The target, dUTP diphosphatase from a Hadesarchaea archaeon, offers a site where exposed strands and loops mix acidic and basic side chains with a few aromatic and aliphatic ones. A helical binder has to cover the nonpolar groups while finding partners for opposite charges that lie close together. All structures here are computed, and every outcome rests on prediction rather than on measured affinity.

Target sequence: MKLRYRKLDPSARIEGPRHEGDAGVDLFSSEEVVVEPGESRWVGTGIAVEIPRGYVGIVKERSGLAHRFGTGAGVVDSSYRGEVRVLVRNLGREPLRIGKGEPLAQLLLLPCAEVELEEGELSPTERGERGFGSTRSSGGPLST

Starting binder, a 77-residue minibinder: NPAVRRFAREQDEIDRAFEKPGLSEDEFNRAMDKHLELDRRVSEEVDRIEREEGDEAAVRFNRGMVALRRAYLAARQ

Co-folded model of the target and the binder:
């Protein structure tokens, strides 16, 4: 699979998997920043990507202090065309220094399941899939 | 593009919210919600620009966003 990308900053870097079977592409900081203890910072990569439909991009940080950011911050939808950024959270007691051009994260491409929502009971569709009569719900739980 | 300036300012405000030391779980979640909403709005605008003005205009929009983000970061350091 080819991943189309654009540099939004002339100094931005992106590198493909180094070895056959390696996951993801490498993303690099396009910024020089210091993250003080207790701070969180969005760090820019200077890269925009075109994630194919049916896939999602997952951004994995390499810093152990930053890997605890929440949901959504590490997700790149197939429709997203802005700069890929990485949320870095310093949970340590020392300043975390991130140099321009240094490895920051990996971008993994994963198949993304199509979801249709259906409100109902959480067991397998007891009413519809039990096969018999399909009468009005007579239904208490299967275990009485 | 005036939208670039508005979005970049909003992004800077959200970025600053994340940078608060000792951020509570509630404060983090609120900042994250705003971040995700802004990303959605930016993506919609980029898509609109691409449809109406072409790929190069969309690239210029994104480069403008990055440039303004760099300027905001520089002003804070």
């Amino acid at each position: 699979m080819k991943l189309r990308y654009r540099k939004l900053d002339p100094s931005a870097r992106i590198e493909g998997p180094r070895h056959e079977g390696d996951a993801g592409v490498d993303l690099f900081s396009s910024e020089e920043v210091v993250v003080e203890p207790g701070e969180s910072r969005w760090v820019g990569t200077g890269i925009a990507v075109e994630i194919p439909r049916g896939y999602v991009g997952i951004v994995k940080e390499r810093s152990g202090l930053a890997h605890r950011f929440g949901t959504g911050a590490g997700v790149v939808d197939s429709s997203y065309r802005g700069e890929v950024r990485v949320l870095v959270r310093n949970l340590g007691r020392e300043p975390l220094r991130i140099g321009k051009g240094e490895p920051l994260a990996q971008l993994l491409l994963l198949p993304c399941a199509e979801v249709e929502l259906e409100e109902g009971e959480l067991s397998p569709t007891e009413r519809g899939e039990r096969g018999f009569g399909s009468t009005r719900s007579s239904g208490g739980p299967l275990s009485t | 593009n005036p939208a670039v300036r508005r979005f970049a300012r909003e992004q800077d405000e959200i970025d600053r919210a994340f940078e608060k030391p000792g951020l509570s779980e509630d404060e983090f979640n609120r900042a994250m919600d705003k971040h995700l909403e802004l990303d959605r709005r930016v993506s919609e605008e980029v898509d609109r620009i691409e449809r109406e003005e072409g790929d190069e205009a969309a690239v210029r929009f994104n480069r403008g966003m990055v440039a303004l983000r760099r300027a905001y970061l520089a002003a804070r350091q």

Each variant is made from the best design so far, called the reference, and compared with it. The starting binder is the first reference.

The first variant changes M to W at position 32, in helix 2, where the methionine rests against target A73. Summary of the prediction: a setback. No reliable binding pose emerges, so the new contacts are unknown, though the indole may be too bulky for this spot.

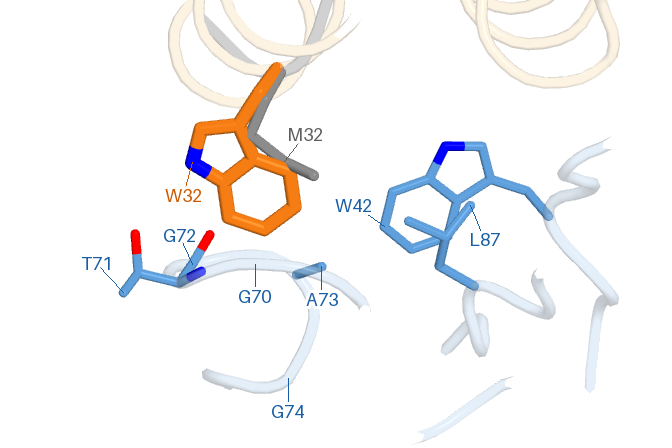
M to W at position 32, laid onto the reference pose near target W42, A73 and L87, with the old side chain gray, the new one orange and target residues blue. Throughout, dashed lines are the polar contacts of just the one model drawn; the text follows the consensus of the predictions, so the two can differ.

The next changes are H to R at position 35, S to M at position 43 and E to I at position 56. The old residues respectively touch target W42, touch target Y80 and form a salt bridge with target R6. The likely effect is that binding gets much weaker. The variant cannot be placed with confidence. Losing an ion pair and enlarging two interface residues could each contribute.

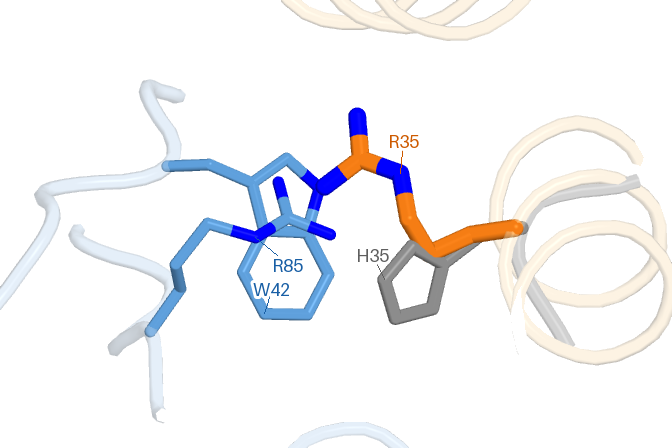
H to R at position 35, laid onto the reference pose near target W42 and R85.

In helix 3, L to R at position 73 replaces a leucine that only grazes target E31 and R41. Carrying this change, the binder is predicted to be stronger than the reference. The arginine forms a salt bridge with target E31 and a hydrogen bond to the target W42 backbone. Binder R69 gives up that backbone bond and gains a bridge to target E83, while binder D39 loses its bridge to target R85. The new polar contacts appear to outweigh these losses and the nearby positive charge of target R41. This variant becomes the reference.

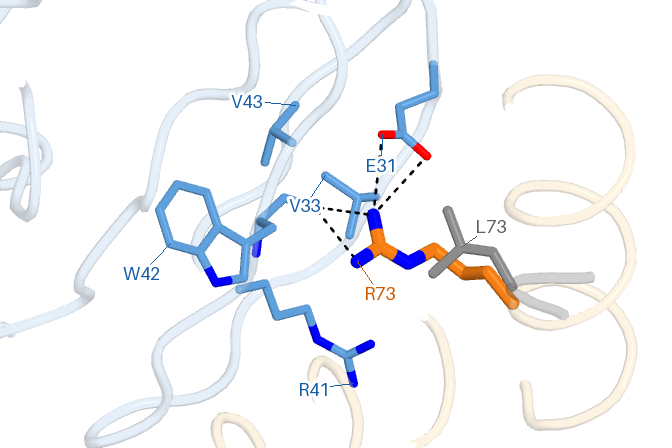
L to R at position 73, with target E31, R41 and W42.

Next come Q to R at position 11, D to A at position 47 and R to N at position 63. Binder Q11 lies against target R85, D47 skims target R81, and R63 contacts target L8 and hydrogen-bonds to the target K7 backbone. If tested, this variant is expected to come out far behind the reference. It has no dependable pose. An arginine facing target R85 may be repelled, but that change is not isolated.

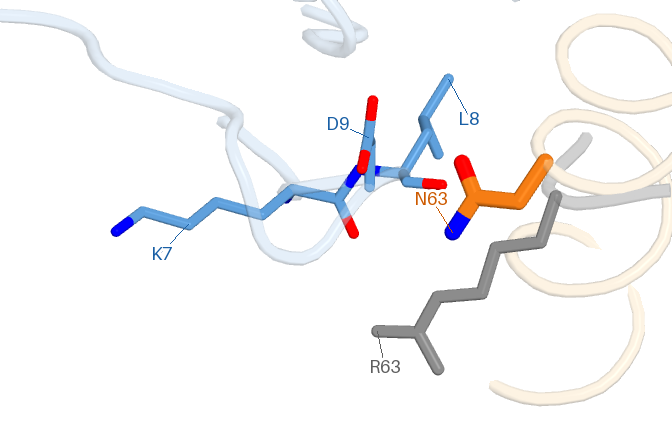
R to N at position 63, laid onto the reference pose near target K7, L8 and D9.

Another variant pairs M to F at position 32 with V to E at position 59. The methionine now touches target W42 as well as A73, and the valine, in helix 3, meets target R6. It would seem that these changes leave predicted affinity lower. Binder F32 keeps only the A73 contact, and binder D39 and S43 lose touch with target Y80. A new salt bridge from binder E59 to target R6 apparently cannot make up for looser packing along helix 2.

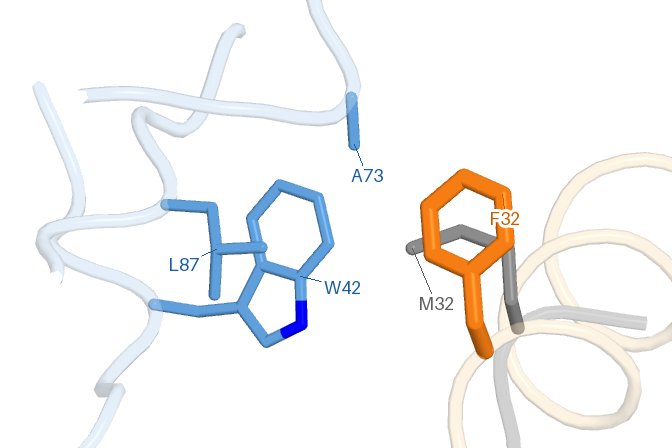
M to F at position 32, with target W42, A73 and L87.

V to L at position 59 comes with R to Q at position 63. The valine contacts target R6, and the arginine reaches target L8 and the K7 backbone. Summary of the computed outcome: an improvement. Binder L59 and Q63 keep the contacts with target R6 and L8, although the backbone hydrogen bond goes. Leucine may fit better along the arginine's aliphatic stem, and glutamine removes a positive charge near a basic stretch of target. Either could be responsible, and both are carried forward.

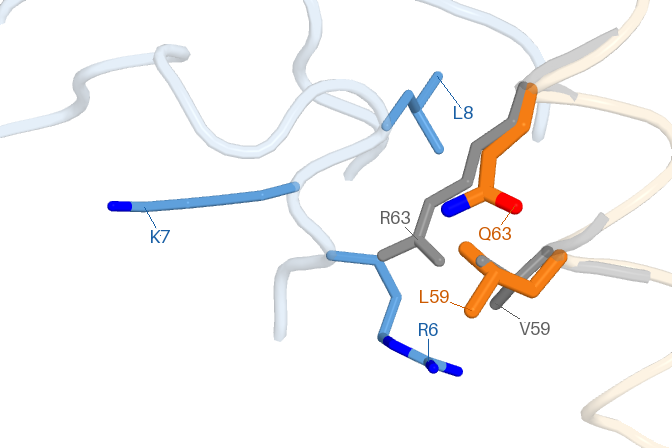
V to L at position 59 and R to Q at position 63, with target R6, K7 and L8.

Q to F at position 11 and L to K at position 59 replace residues that lean on target R85 and R6, respectively. The predicted effect is that binding gets far weaker. No convincing pose is found. Lysine would put like charge beside target R6, and phenylalanine may crowd target R85.

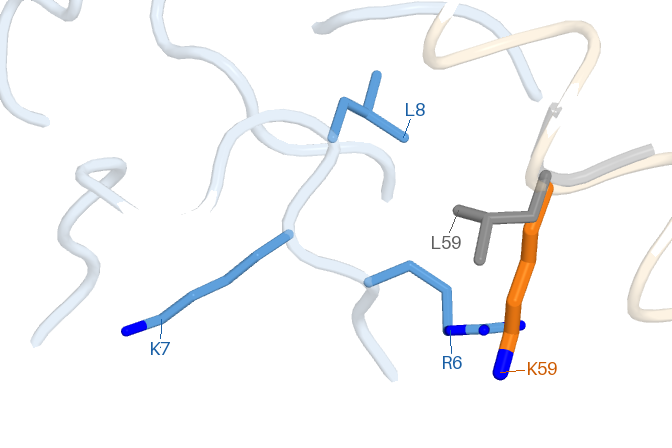
L to K at position 59, laid onto the reference pose near target R6, K7 and L8.

The following variant has Q to N at position 11 and R to E at position 69. Both old residues touch target R85, and the arginine also bridges target E31 and E83. With these changes, the binder is probably weaker than the reference, according to the prediction. Binder N11 hydrogen-bonds to target R85, but binder E69 loses both bridges and sits close to the like charge of target E83. The charge reversal is the likelier cause.

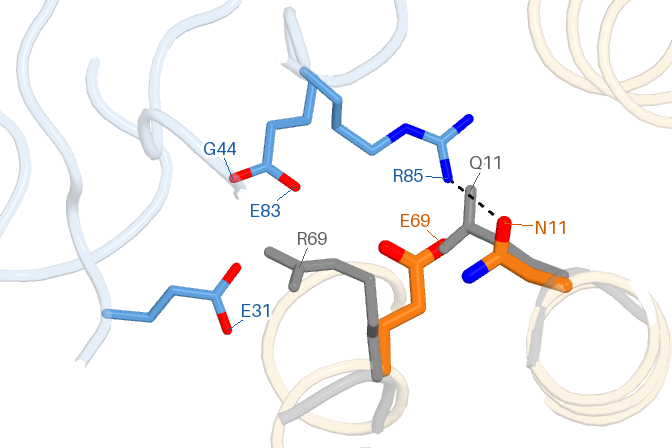
Q to N at position 11 and R to E at position 69, with target E31, E83 and R85.

Three conservative changes follow: D to N at position 15, D to E at position 47 and L to I at position 59. Binder D15 touches target W42 and pairs with target R85, D47 skims target R81, and L59 lies along target R6. In a test, this variant is expected to fall behind the reference. Binder I59 keeps its contact and E47 just brushes target S79, while N15 hardly reaches either former partner. Losing the ion pair at position 15 plausibly matters, even though binder D39 picks up a bridge to target R85.

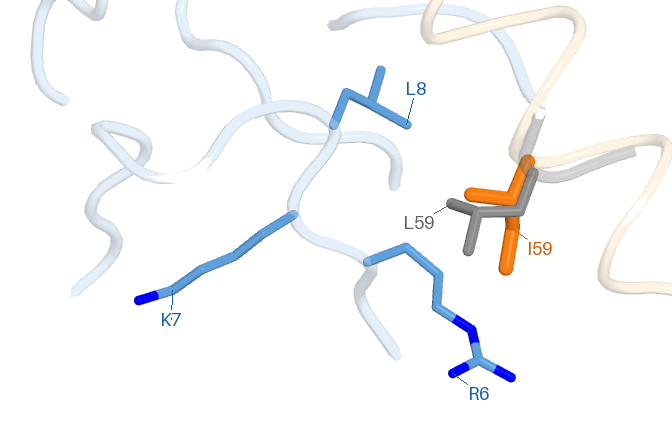
L to I at position 59, with target R6, K7 and L8.

E to A at position 37 alters a helix 2 residue with no lasting target contact. This seems to leave predicted affinity about where it was. The alanine makes no steady contact either, and the reference stays.

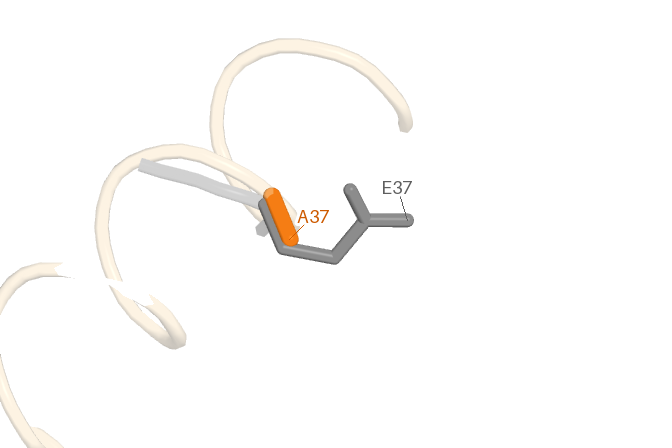
E to A at position 37, with no target residue close enough to be drawn.

The next variant combines E to N at position 19, D to N at position 39 and R to K at position 70. Binder E19 forms a salt bridge with target R41, D39 touches target Y80, and R70 bridges target D9 and hydrogen-bonds to target S30. Summary of the prediction: an improvement. Binder N19 hydrogen-bonds to target R41 and the S40 backbone, and N39 stays on target Y80. Binder K70 keeps the bridge and the bond to the S30 backbone, and binder V66 gains contact with target D9. The shorter asparagine may suit the strand edge, though no single change can be credited. All three enter the reference.

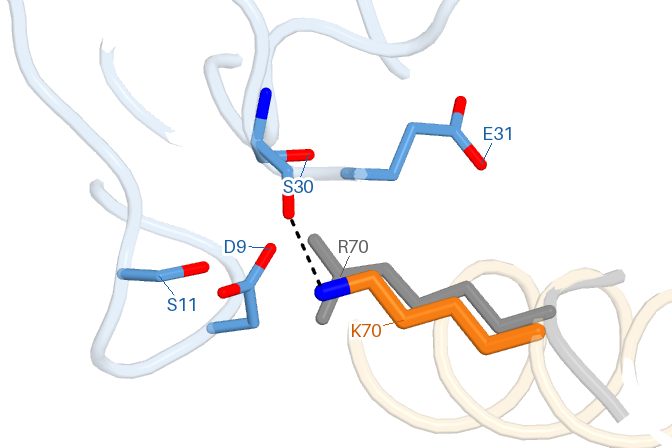
R to K at position 70, with target D9, S30 and E31.

F to I at position 18, in helix 1, replaces a ring that lies across target S40, W42 and L87. The expected effect is that binding gets weaker. Isoleucine reaches only target S40, so the ring is probably needed to span the nonpolar patch.

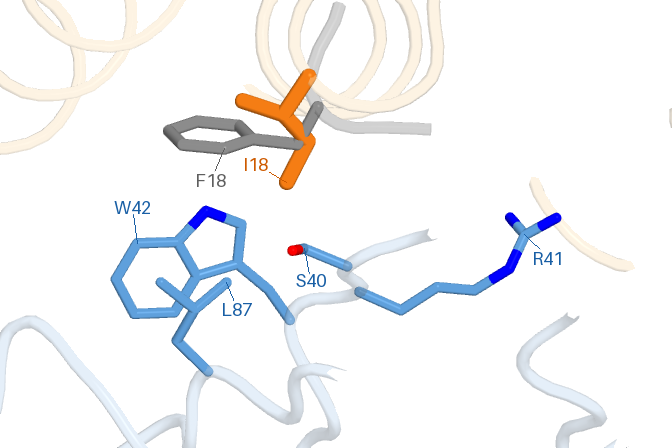
F to I at position 18, with target S40, W42 and L87.

M to I at position 32 replaces the side chain that contacts target W42 and A73. Carrying isoleucine, the binder is modelled as weaker than the reference. The new residue only grazes target W42, A73 and L87. Taken with the tryptophan and phenylalanine variants, this suggests that the spot suits a long, flexible, unbranched chain.

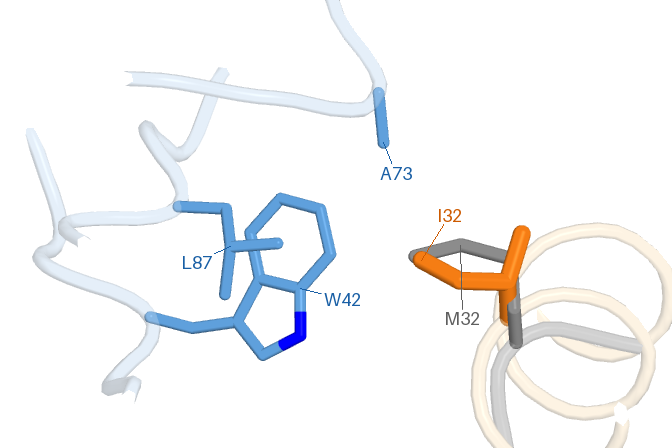
M to I at position 32, with target W42, A73 and L87.

D to A at position 33 alters a helix 2 residue that has no persistent contact with the target. If tested, this variant should come out ahead of the reference, going by the prediction. Alanine makes no steady contact either, so the contacts do not explain the gain; its greater helix propensity is one possibility. The change is kept.

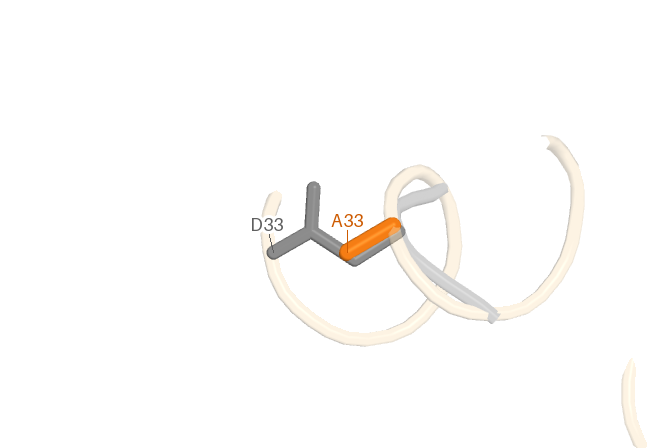
D to A at position 33, with no target residue close enough to be drawn.

F to W at position 18, F to T at position 28 and D to F at position 47 come together. Binder F18 covers target S40, W42 and L87 and shares a backbone hydrogen bond with S40; F28 touches target L87, and D47 skims target R81. It would seem that these changes leave computed affinity far lower. Binder W18 keeps target W42 and L87 but loses S40, while T28 and F47 make no steady contact. Binder D15, N19 and M32 also lose contacts, suggesting that this whole end of the interface shifts.

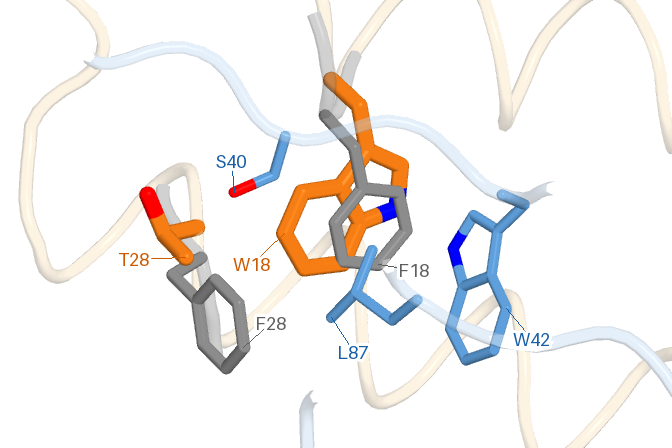
F to W at position 18 and F to T at position 28, with target S40, W42 and L87.

Another variant has F to L at position 28, D to Y at position 47 and R to E at position 69. The old residues respectively touch target L87, skim target R81 and bridge target E31 and E83. Summary of the modelled result: a large setback. Binder Y47 gains hydrogen bonds to target R81 and the S79 backbone, but L28 leaves target L87. Binder E69 pairs with target R85 while facing target E83, and binder D15 loses its own bridge to R85. The added contacts apparently do not repay the lost packing and ion pairs.

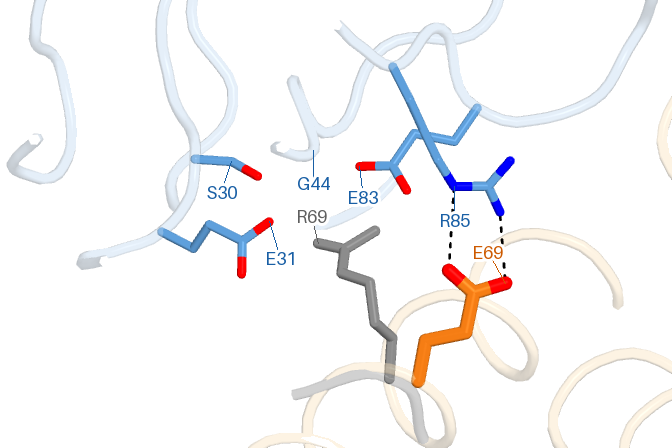
R to E at position 69, with target E31, E83 and R85.

F to I at position 18 returns, with N to Q at position 19 and S to G at position 43. Binder F18 covers target S40, W42 and L87, N19 bonds to the target S40 backbone, and S43 bonds to the backbone of target S79 and R81. The predicted effect is that binding gets much weaker. Binder I18 misses target W42, Q19 rests on target E39 and R41, and G43 barely reaches its loop. All three lose hydrogen bonds to the target backbone, which may explain a larger drop than with isoleucine alone.

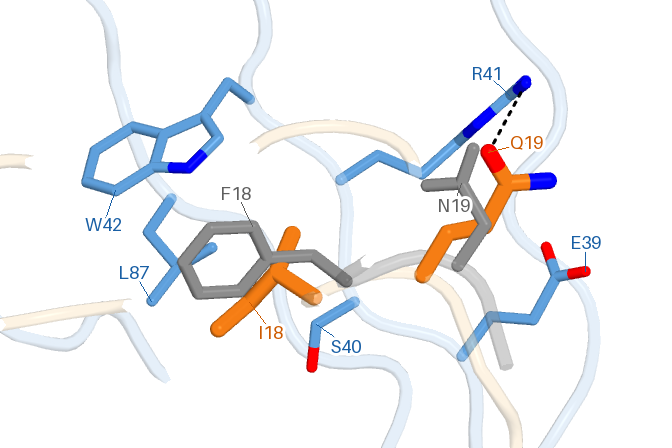
F to I at position 18 and N to Q at position 19, with target E39, S40, R41, W42 and L87.

The best design overall is the reference carrying N19, A33, N39, L59, Q63, K70 and R73. It is predicted to bind far better than the starting binder, with a confidently modelled interface.

Final binder: NPAVRRFAREQDEIDRAFNKPGLSEDEFNRAMAKHLELNRRVSEEVDRIEREEGDEAALRFNQGMVALRKAYRAARQ

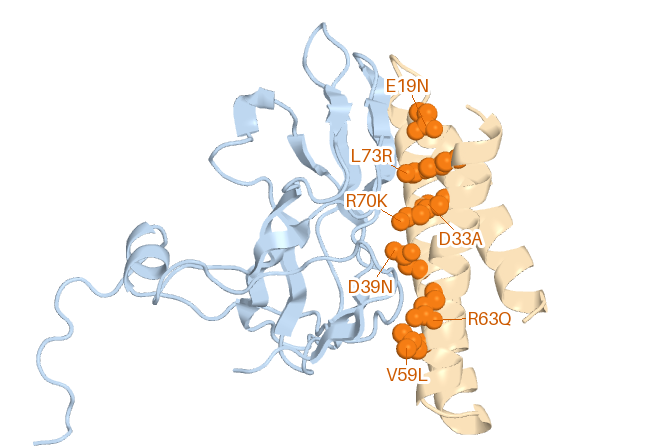
The final complex, with the target pale blue, the binder pale orange and side chains that differ from the start as orange spheres.

The predictions favor a binder that covers target W42, L87 and A73 with phenylalanine at position 18 and methionine at position 32, probably helped by phenylalanine at position 28. They favor basic side chains at binder positions 69, 70 and 73, facing target D9, E31 and E83, with arginine at 73 the best isolated gain in contacts. Target R85 is met by an acid at binder position 15, and target R6 by acids at 55 and 56 and leucine at 59. Short polar residues at binder positions 19 and 43 appear suited to the exposed target backbone. The predictions disfavor rings or branching at position 32 and loss of the ring at 18. Less certainly, since these changes came in groups, they disfavor an acid at 69 and positive charge at 11 or 59.